Interviewer: What surface of the target does this nanobody cover?

Designer: Mostly beta strands and an adjoining loop, where hydrophobic side chains lie among charged ones. The target is a DUF3006 domain-containing protein from Oceanobacillus iheyensis. All structures and binding changes here are computed, with nothing measured in a lab.

Interviewer: The target's sequence is: MKGIIDRFEKDFAVILVEEQQKEYVLQKSNLPTGCTINSVVQIDERNGQLHVTLDYQQKKQLQDKATALRKALLNKKNPSKLKRKK

The starting nanobody is: QVQLQQSGGGLVQAGGSLRLSCAASGRIFDYVVFGWFRQAPGKEREFVGGISFFRDTTTYADSVRGRFTISRDDAKATVYLQMNSLKPEDTAVYYCATGFSTTGLGRADNYDIWGQGTQVTVSS

In silico complex, binder last:
């Protein structure tokens, strides 16, 4: 199931799971490194344990799209502003 | 597979006391909520009480408030139900359950792992 980290309280992370309309609470030590508020995580129950992985790919895709757009806007400004090299 | 091990049930006379235990087997204890439920013959399962380790809150059903107390031993990954002033109406199979959702301690669907059940019989 997919969740979003809503907040941290002491040693706990509060995760919202919209699909189930539930709030889940996990110890921060059970989260993968790099989790922050608004991180998207995948939560899977296997063998009676919760397995949490960070959805890094979606975050990277949004960052890459923003970078490409910024380049496109700069290229529209004219080659003469790109340092007039040749 | 993670399991909850229950103990402490049995036969007791009305007015007596029992303490039920619920221990998580063989795993790091990361669950944040525990609930106690009971089911008498021919009746639906009902909430007895629950505890949240997240904010150290405890909730009881009205029928047991003031008579039952939930406590915990974090070192043993064990939750207890102390039952005092027992009545014949408390006769049931008692179940403990644990999970990660704090959305409602009294909702059985918020619990992912359940104990095997323990019979409590209160004679008049």
């Amino acid at each position: 199931m997919k969740g979003i980290i809503d907040r941290f309280e002491k040693d706990f992370a509060v995760i919202l799971v919209e699909e189930q309309q539930k709030e889940y609470v996990l110890q921060k030590s059970n989260l993968p490194t790099g989790c922050t508020i608004n991180s998207v995580v995948q939560i899977d129950e296997r063998n009676g344990q919760l397995h949490v992985t960070l959805d890094y790919q979606q975050k990277k895709q949004l960052q890459d799209k923003a970078t490409a757009l910024r380049k496109a806007l700069l290229n529209k400004k004219n080659p003469s502003k790109l340092k007039r090299k040749k | 597979q993670v399991q909850l091990q229950q103990s402490g049930g049995g036969l007791v006379q009305a007015g007596g006391s029992l303490r039920l235990s619920c221990a998580a087997s063989g795993r790091i204890f990361d669950y944040v909520v525990f609930g106690w439920f009971r089911q008498a013959p021919g009746k639906e399962r009902e909430f007895v009480g629950g505890i949240s380790f997240f904010r150290d809150t405890t909730t009881y059903a009205d029928s047991v408030r003031g008579r039952f107390t939930i406590s915990r031993d974090d070192a043993k990954a064990t939750v207890y139900l102390q039952m005092n002033s027992l009545k014949p109406e408390d006769t049931a199979v008692y179940y403990c359950a644990t999970g990660f959702s704090t959305t409602g301690l009294g909702r059985a669907d918020n619990y992912d792992i359940w104990g095997q059940g323990t019979q409590v019989t209160v004679s008049s």

Numbering runs sequentially along each chain, without an antibody scheme, and each mutant is built on and compared with the best design so far. What does F53W/F54N do in the binder's CDR2?

Designer: Predicted binding is weaker. F53 only grazes target F12, but F54 rests against target E9, F12, V14 and V25. The mutant cannot be placed reliably. Losing that aromatic packing is a plausible cause, though the two mutations aren't separated.

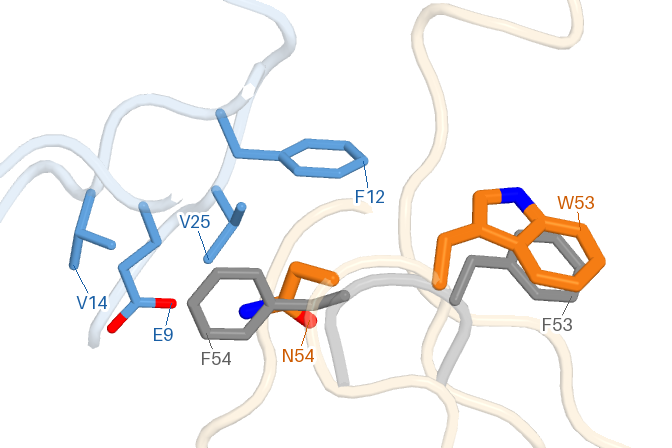
F53W/F54N near target E9, F12, V14 and V25, with old side chains gray, new ones orange and target residues blue. Only one of the repeated predictions is pictured each time, with dashes for its possible hydrogen bonds; some don't hold up in repeat predictions, and the text doesn't count them.

Interviewer: What about T102W/D112G, in CDR3?

Designer: Predicted affinity is about the same, so neither is kept. Tryptophan retains a hydrogen bond to target E23 and packing on V25, but loses threonine's backbone pairing with E23. Glycine removes a negative charge near target E45. A loss and a gain may be cancelling.

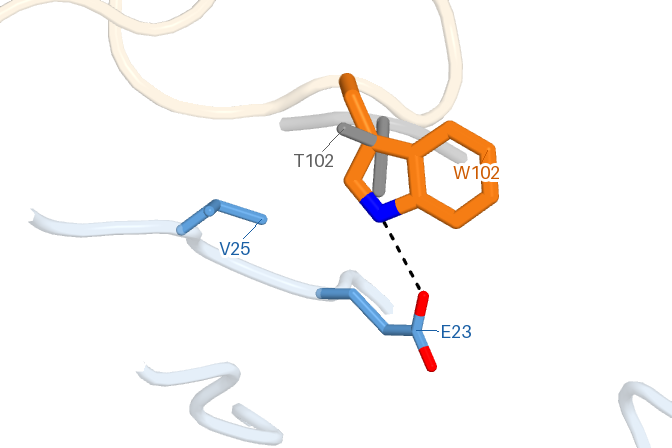
T102W beside target E23 and V25.

Interviewer: And S101D, in the same loop?

Designer: It is computed to be unfavorable. Serine hydrogen-bonds to the backbone of target E23, while the mutant has no dependable pose. Aspartate cannot donate a hydrogen bond as a hydroxyl can, and its charge may be unwelcome beside a glutamate.

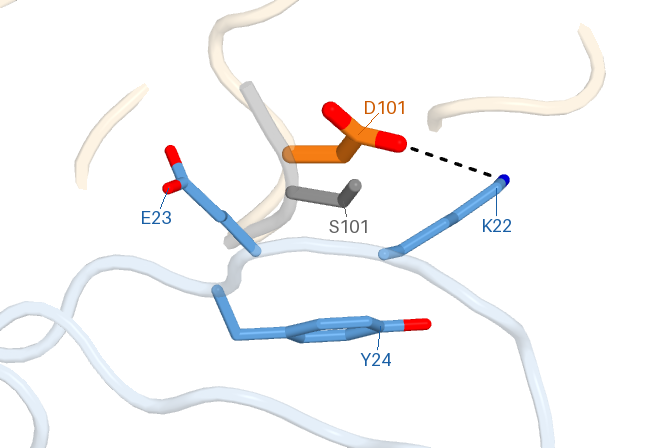
S101D with target K22, E23 and Y24.

Interviewer: How does D112S fare?

Designer: The modelled interface improves, and this becomes the best design so far. The binder's aspartate sits near another acid, target E45, whereas serine hydrogen-bonds to it, probably turning repulsion into attraction. Elsewhere, binder T103 gains packing on target K22, binder R107 approaches that lysine, and binder F100 loses contact with target Y24.

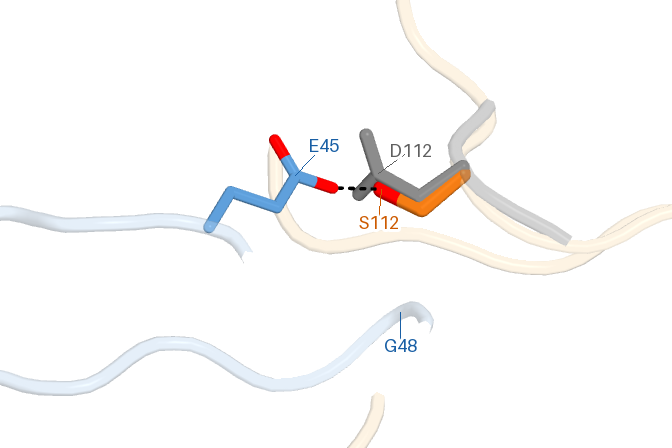
D112S near target E45 and G48, with the old binder laid onto the new pose.

Interviewer: What happens with F54P/N110L, spanning CDR2 and CDR3?

Designer: Predicted affinity decreases sharply, and no reliable pose emerges. Proline removes the ring that covers the target's F12, V14 and V25 patch and constrains the backbone. Leucine cannot make N110's hydrogen bond to target K22. Either or both could be responsible.

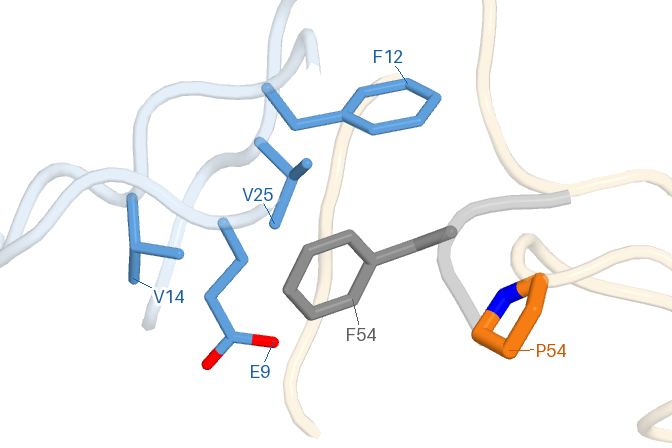
F54P laid onto the earlier design's pose, with target E9, F12, V14 and V25.

Interviewer: And R107K, in CDR3?

Designer: It is predicted to be harmless, but brings no gain, so arginine stays. R107 lies near the like-charged target K22, while lysine makes no lasting contact. Binder F100 also regains target Y24. Apparently those neighboring positive charges cost little.

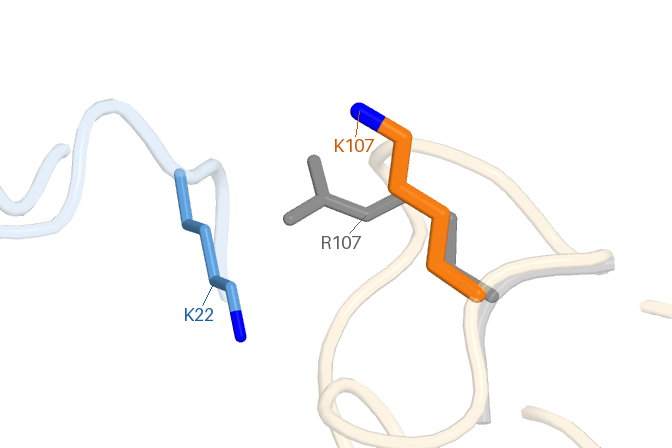
R107K with target K22.

Interviewer: What comes of F100H/T102V?

Designer: Predicted binding is stronger, and both mutations are carried forward. Histidine preserves the backbone pairing with target V25 and the packing on Q49 and L50, and its polar ring adds a hydrogen bond to E45. Valine gives up threonine's hydrogen bond to target E23, but pairs with that residue's backbone and lies against E23 and V25.

Binder V2 and I113 also gain contact with the target's N47 and G48 loop, while CDR1 loses contacts with target F12, Q27 and G48. With so much shifting, neither mutation can take sole credit.

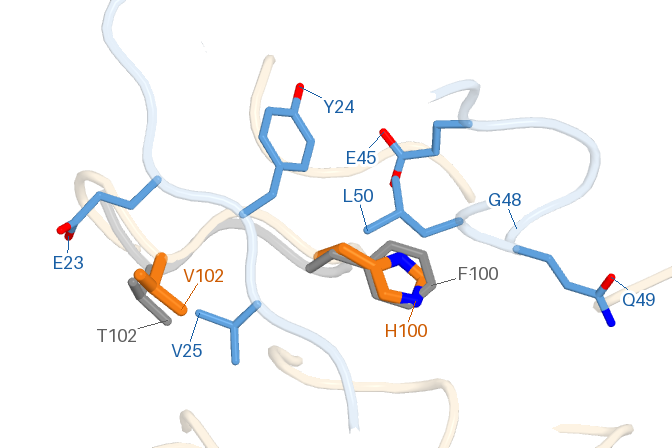
F100H/T102V among target E23, V25, E45, Q49 and L50.

Interviewer: How about Y31P in CDR1 together with I113K in CDR3?

Designer: The pair is computed to be favorable and is kept. Y31 by now only brushes target G48, and proline has no steady contact. I113 touches target N47 and G48, while lysine touches just N47. Binder S112 gains a hydrogen bond to the backbone of target G48, so the benefit may come from a better fit against that loop.

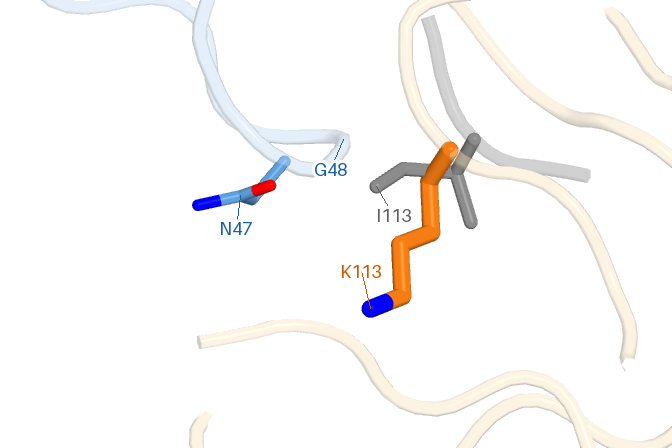
I113K beside target N47 and G48.

Interviewer: What does V32A/T103L do?

Designer: The modelled interface deteriorates. In CDR1, alanine still reaches target V25. In CDR3, leucine lies against target E23 but loses threonine's hydrogen bond to that backbone and its packing on K22. Binder S101 loses its bond to the same backbone. The missing hydroxyl may matter, although the smaller alanine could contribute.

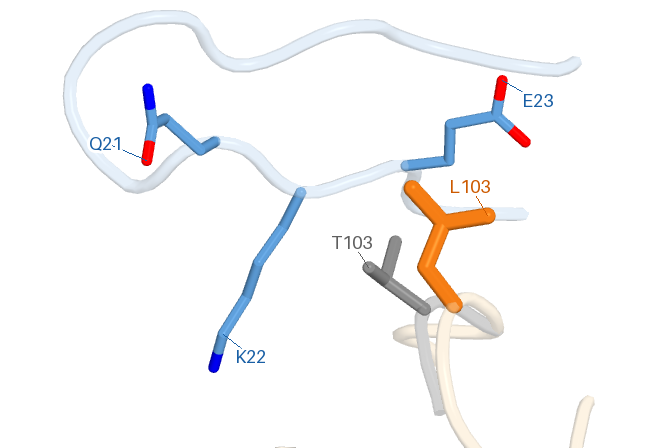
T103L with target Q21, K22 and E23.

Interviewer: And D30L/R55K, in CDR1 and CDR2?

Designer: This mutant is predicted to be harmful. D30 rests on target Q27, which leucine hardly reaches. Lysine preserves R55's salt bridge to target E9 without sitting close to target R7, and binder F29 gains contact with target N30. These contacts don't clearly explain the decline.

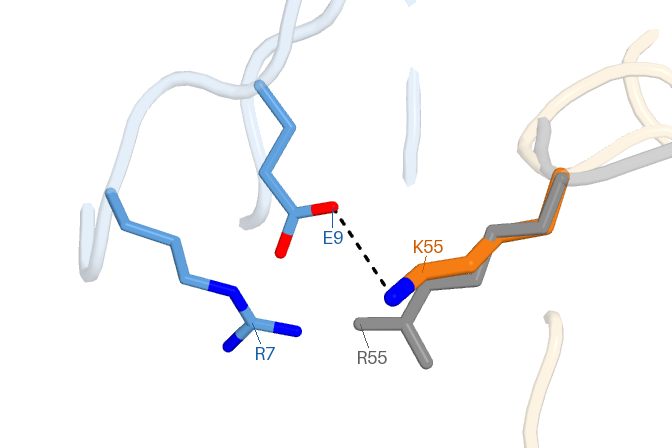
R55K near target R7 and E9.

Interviewer: What about P31L/L105I?

Designer: Predicted binding is essentially unchanged, and the pair isn't adopted. Neither position, one in CDR1 and one in CDR3, holds a steady contact before or after. Binder D109 loses its salt bridge and backbone hydrogen bond to target K22, at no evident cost.

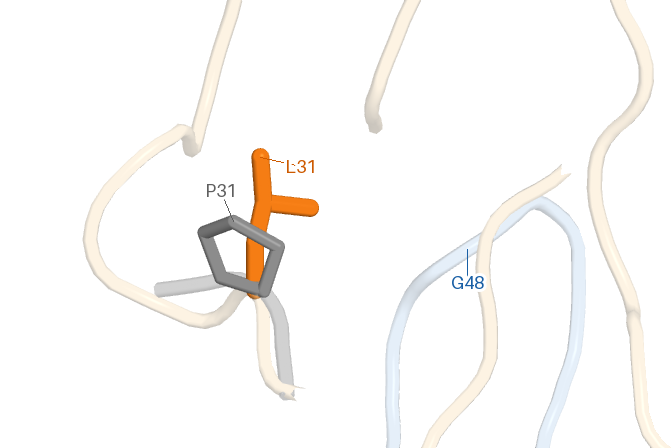
P31L with target G48.

Interviewer: How does F54M do by itself?

Designer: Predicted affinity decreases. Methionine still meets target E9, F12 and V25, but misses V14. This mutation isolates position 54 and suggests that being hydrophobic isn't enough: a broad, rigid ring seems to cover the patch better than a flexible chain.

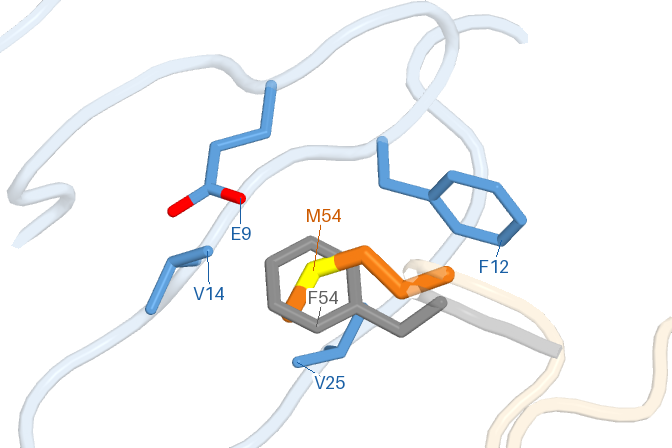
F54M against target E9, F12, V14 and V25.

Interviewer: And F29M/D109I?

Designer: That combination is computed to be unfavorable. In CDR1, methionine reaches target N30 and Q49, where phenylalanine has no stable contact. In CDR3, isoleucine loses both of D109's bonds to target K22. Since those also vanish harmlessly in P31L/L105I, their loss alone is an incomplete explanation.

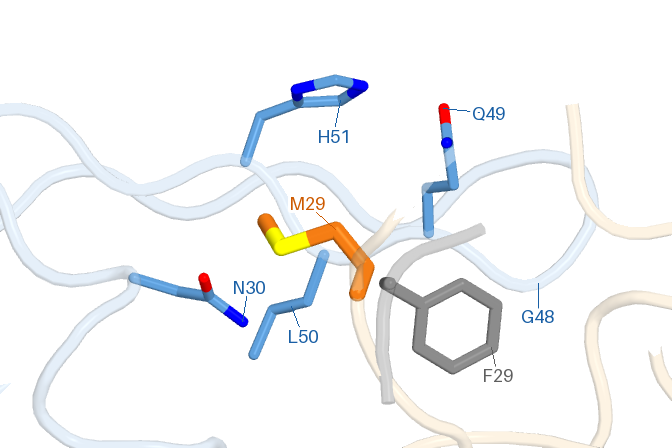
F29M near target N30, G48, Q49, L50 and H51.

Interviewer: What if H100F/K113I restores two starting residues?

Designer: Predicted binding is far weaker. Phenylalanine keeps the backbone pairing with target V25, but merely touches E45, to which H100 hydrogen-bonds through both side chain and backbone. Isoleucine contacts target G48 instead of N47, and binder V2 and S112 lose their contacts with G48. Hydrophobic packing seems a poor substitute for this polar network.

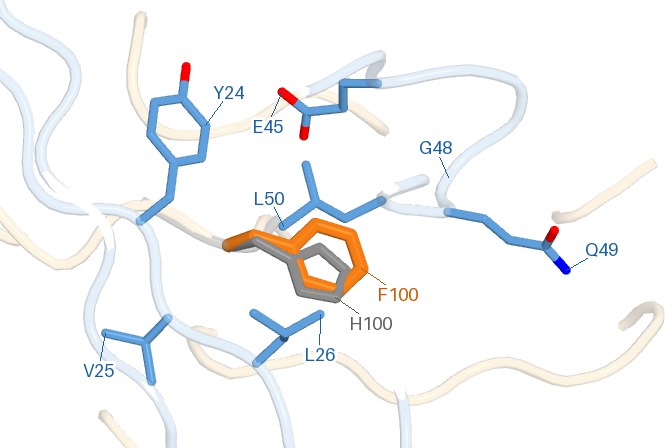
H100F among target V25, E45, G48, Q49 and L50.

Interviewer: And H100R alone?

Designer: The modelled interface deteriorates badly. Arginine holds on to target V25 and L50, but loses the bonds to E45 and the packing on Q49. Binder S112 and K113 also lose contacts with target E45, G48 and N47. A positive charge might seem suited to a glutamate, but histidine's compact shape and bonding geometry probably matter more.

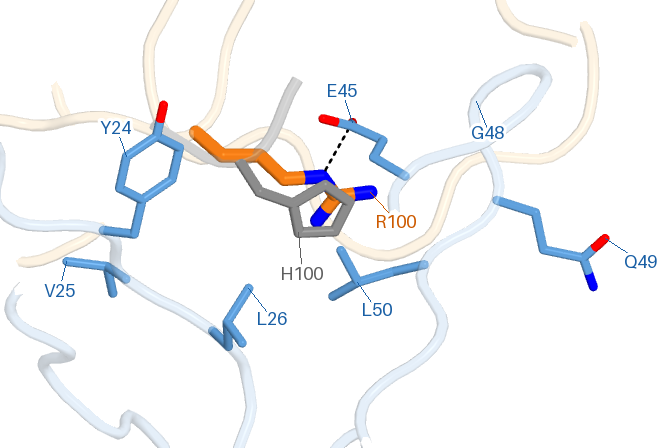
H100R among target V25, E45, G48, Q49 and L50.

Interviewer: What is the effect of S101V?

Designer: Predicted affinity increases, and valine joins the best design so far. Serine's hydrogen bond to the backbone of target E23 goes, but valine packs against K22 as well as Y24. Binder H100 gains target L26, and binder T103 shifts its packing from target K22 to E23. The hydroxyl thus looks dispensable, which suggests that S101D suffers from its charge.

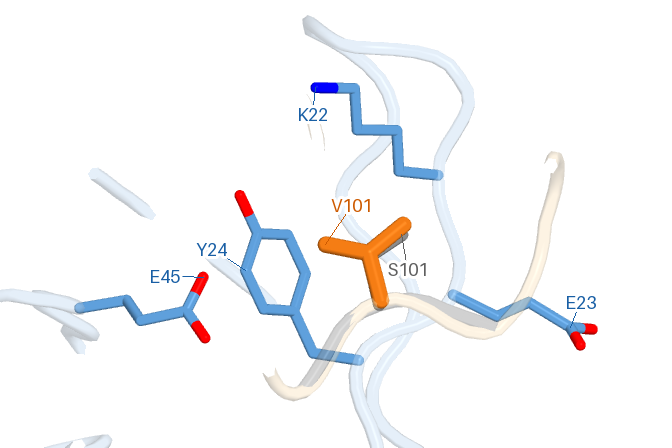
S101V with target K22, E23, Y24 and E45.

Interviewer: And R55N, in CDR2?

Designer: It is computed to be about neutral, so arginine remains. Asparagine makes no persistent contact, giving up both the salt bridge to target E9 and the proximity to positively charged target R7. The attraction and repulsion may roughly offset each other.

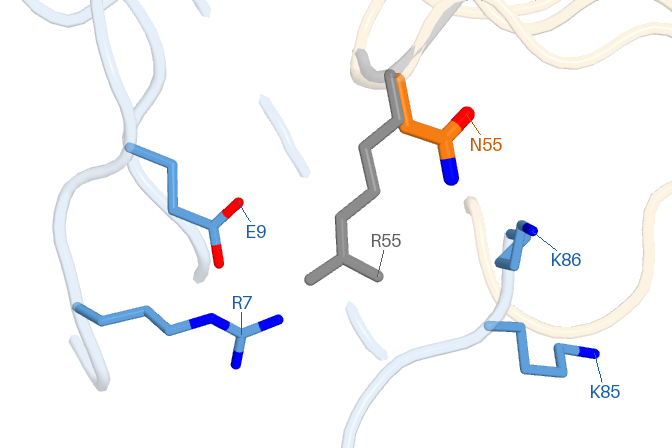
R55N with target R7, E9, K85 and K86.

Interviewer: Which design is best overall?

Designer: The one carrying Y31P/F100H/S101V/T102V/D112S/I113K. Its predicted binding is far stronger than the starting nanobody's, and its interface is modelled with confidence. Its sequence is: QVQLQQSGGGLVQAGGSLRLSCAASGRIFDPVVFGWFRQAPGKEREFVGGISFFRDTTTYADSVRGRFTISRDDAKATVYLQMNSLKPEDTAVYYCATGHVVTGLGRADNYSKWGQGTQVTVSS

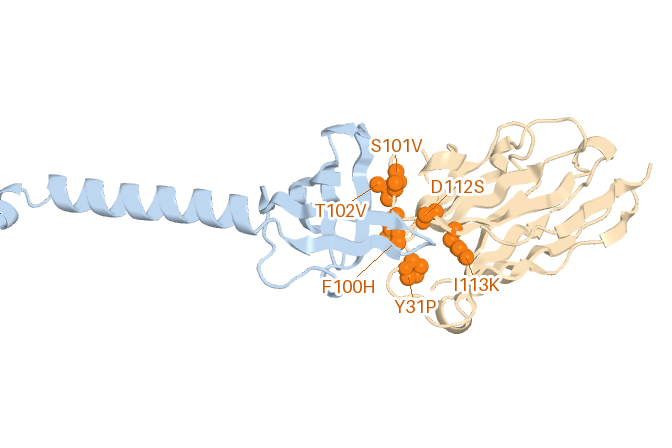
The whole final complex, with the target pale blue, the binder pale orange and side chains that differ from the start as orange spheres.

Interviewer: So what does this target want from a binder?

Designer: The predictions favor a CDR3 that runs along the target's strand, with binder positions 100 and 102 pairing backbone to backbone with target V25 and E23. Histidine suits 100, where it can both pack and hydrogen-bond to target E45. Compact, nonpolar valine suits 101 and also fits at 102, though its own contribution there isn't isolated. Threonine at 103 offers a hydroxyl to the target's backbone.

They also favor a small, neutral hydrogen-bonding residue at 112, facing target E45 and the N47 and G48 loop, with binder K113 alongside. In CDR2, phenylalanine is preferred at 54, over target F12, V14 and V25. Binder positions 31, 55, 105 and 107 each tolerate at least one substitution.

The things to avoid, by these predictions, are acids at 101 or 112, arginine at 100, loss of the ring at 54, and trading the hydrogen bonds around target E45 for hydrophobic contact alone.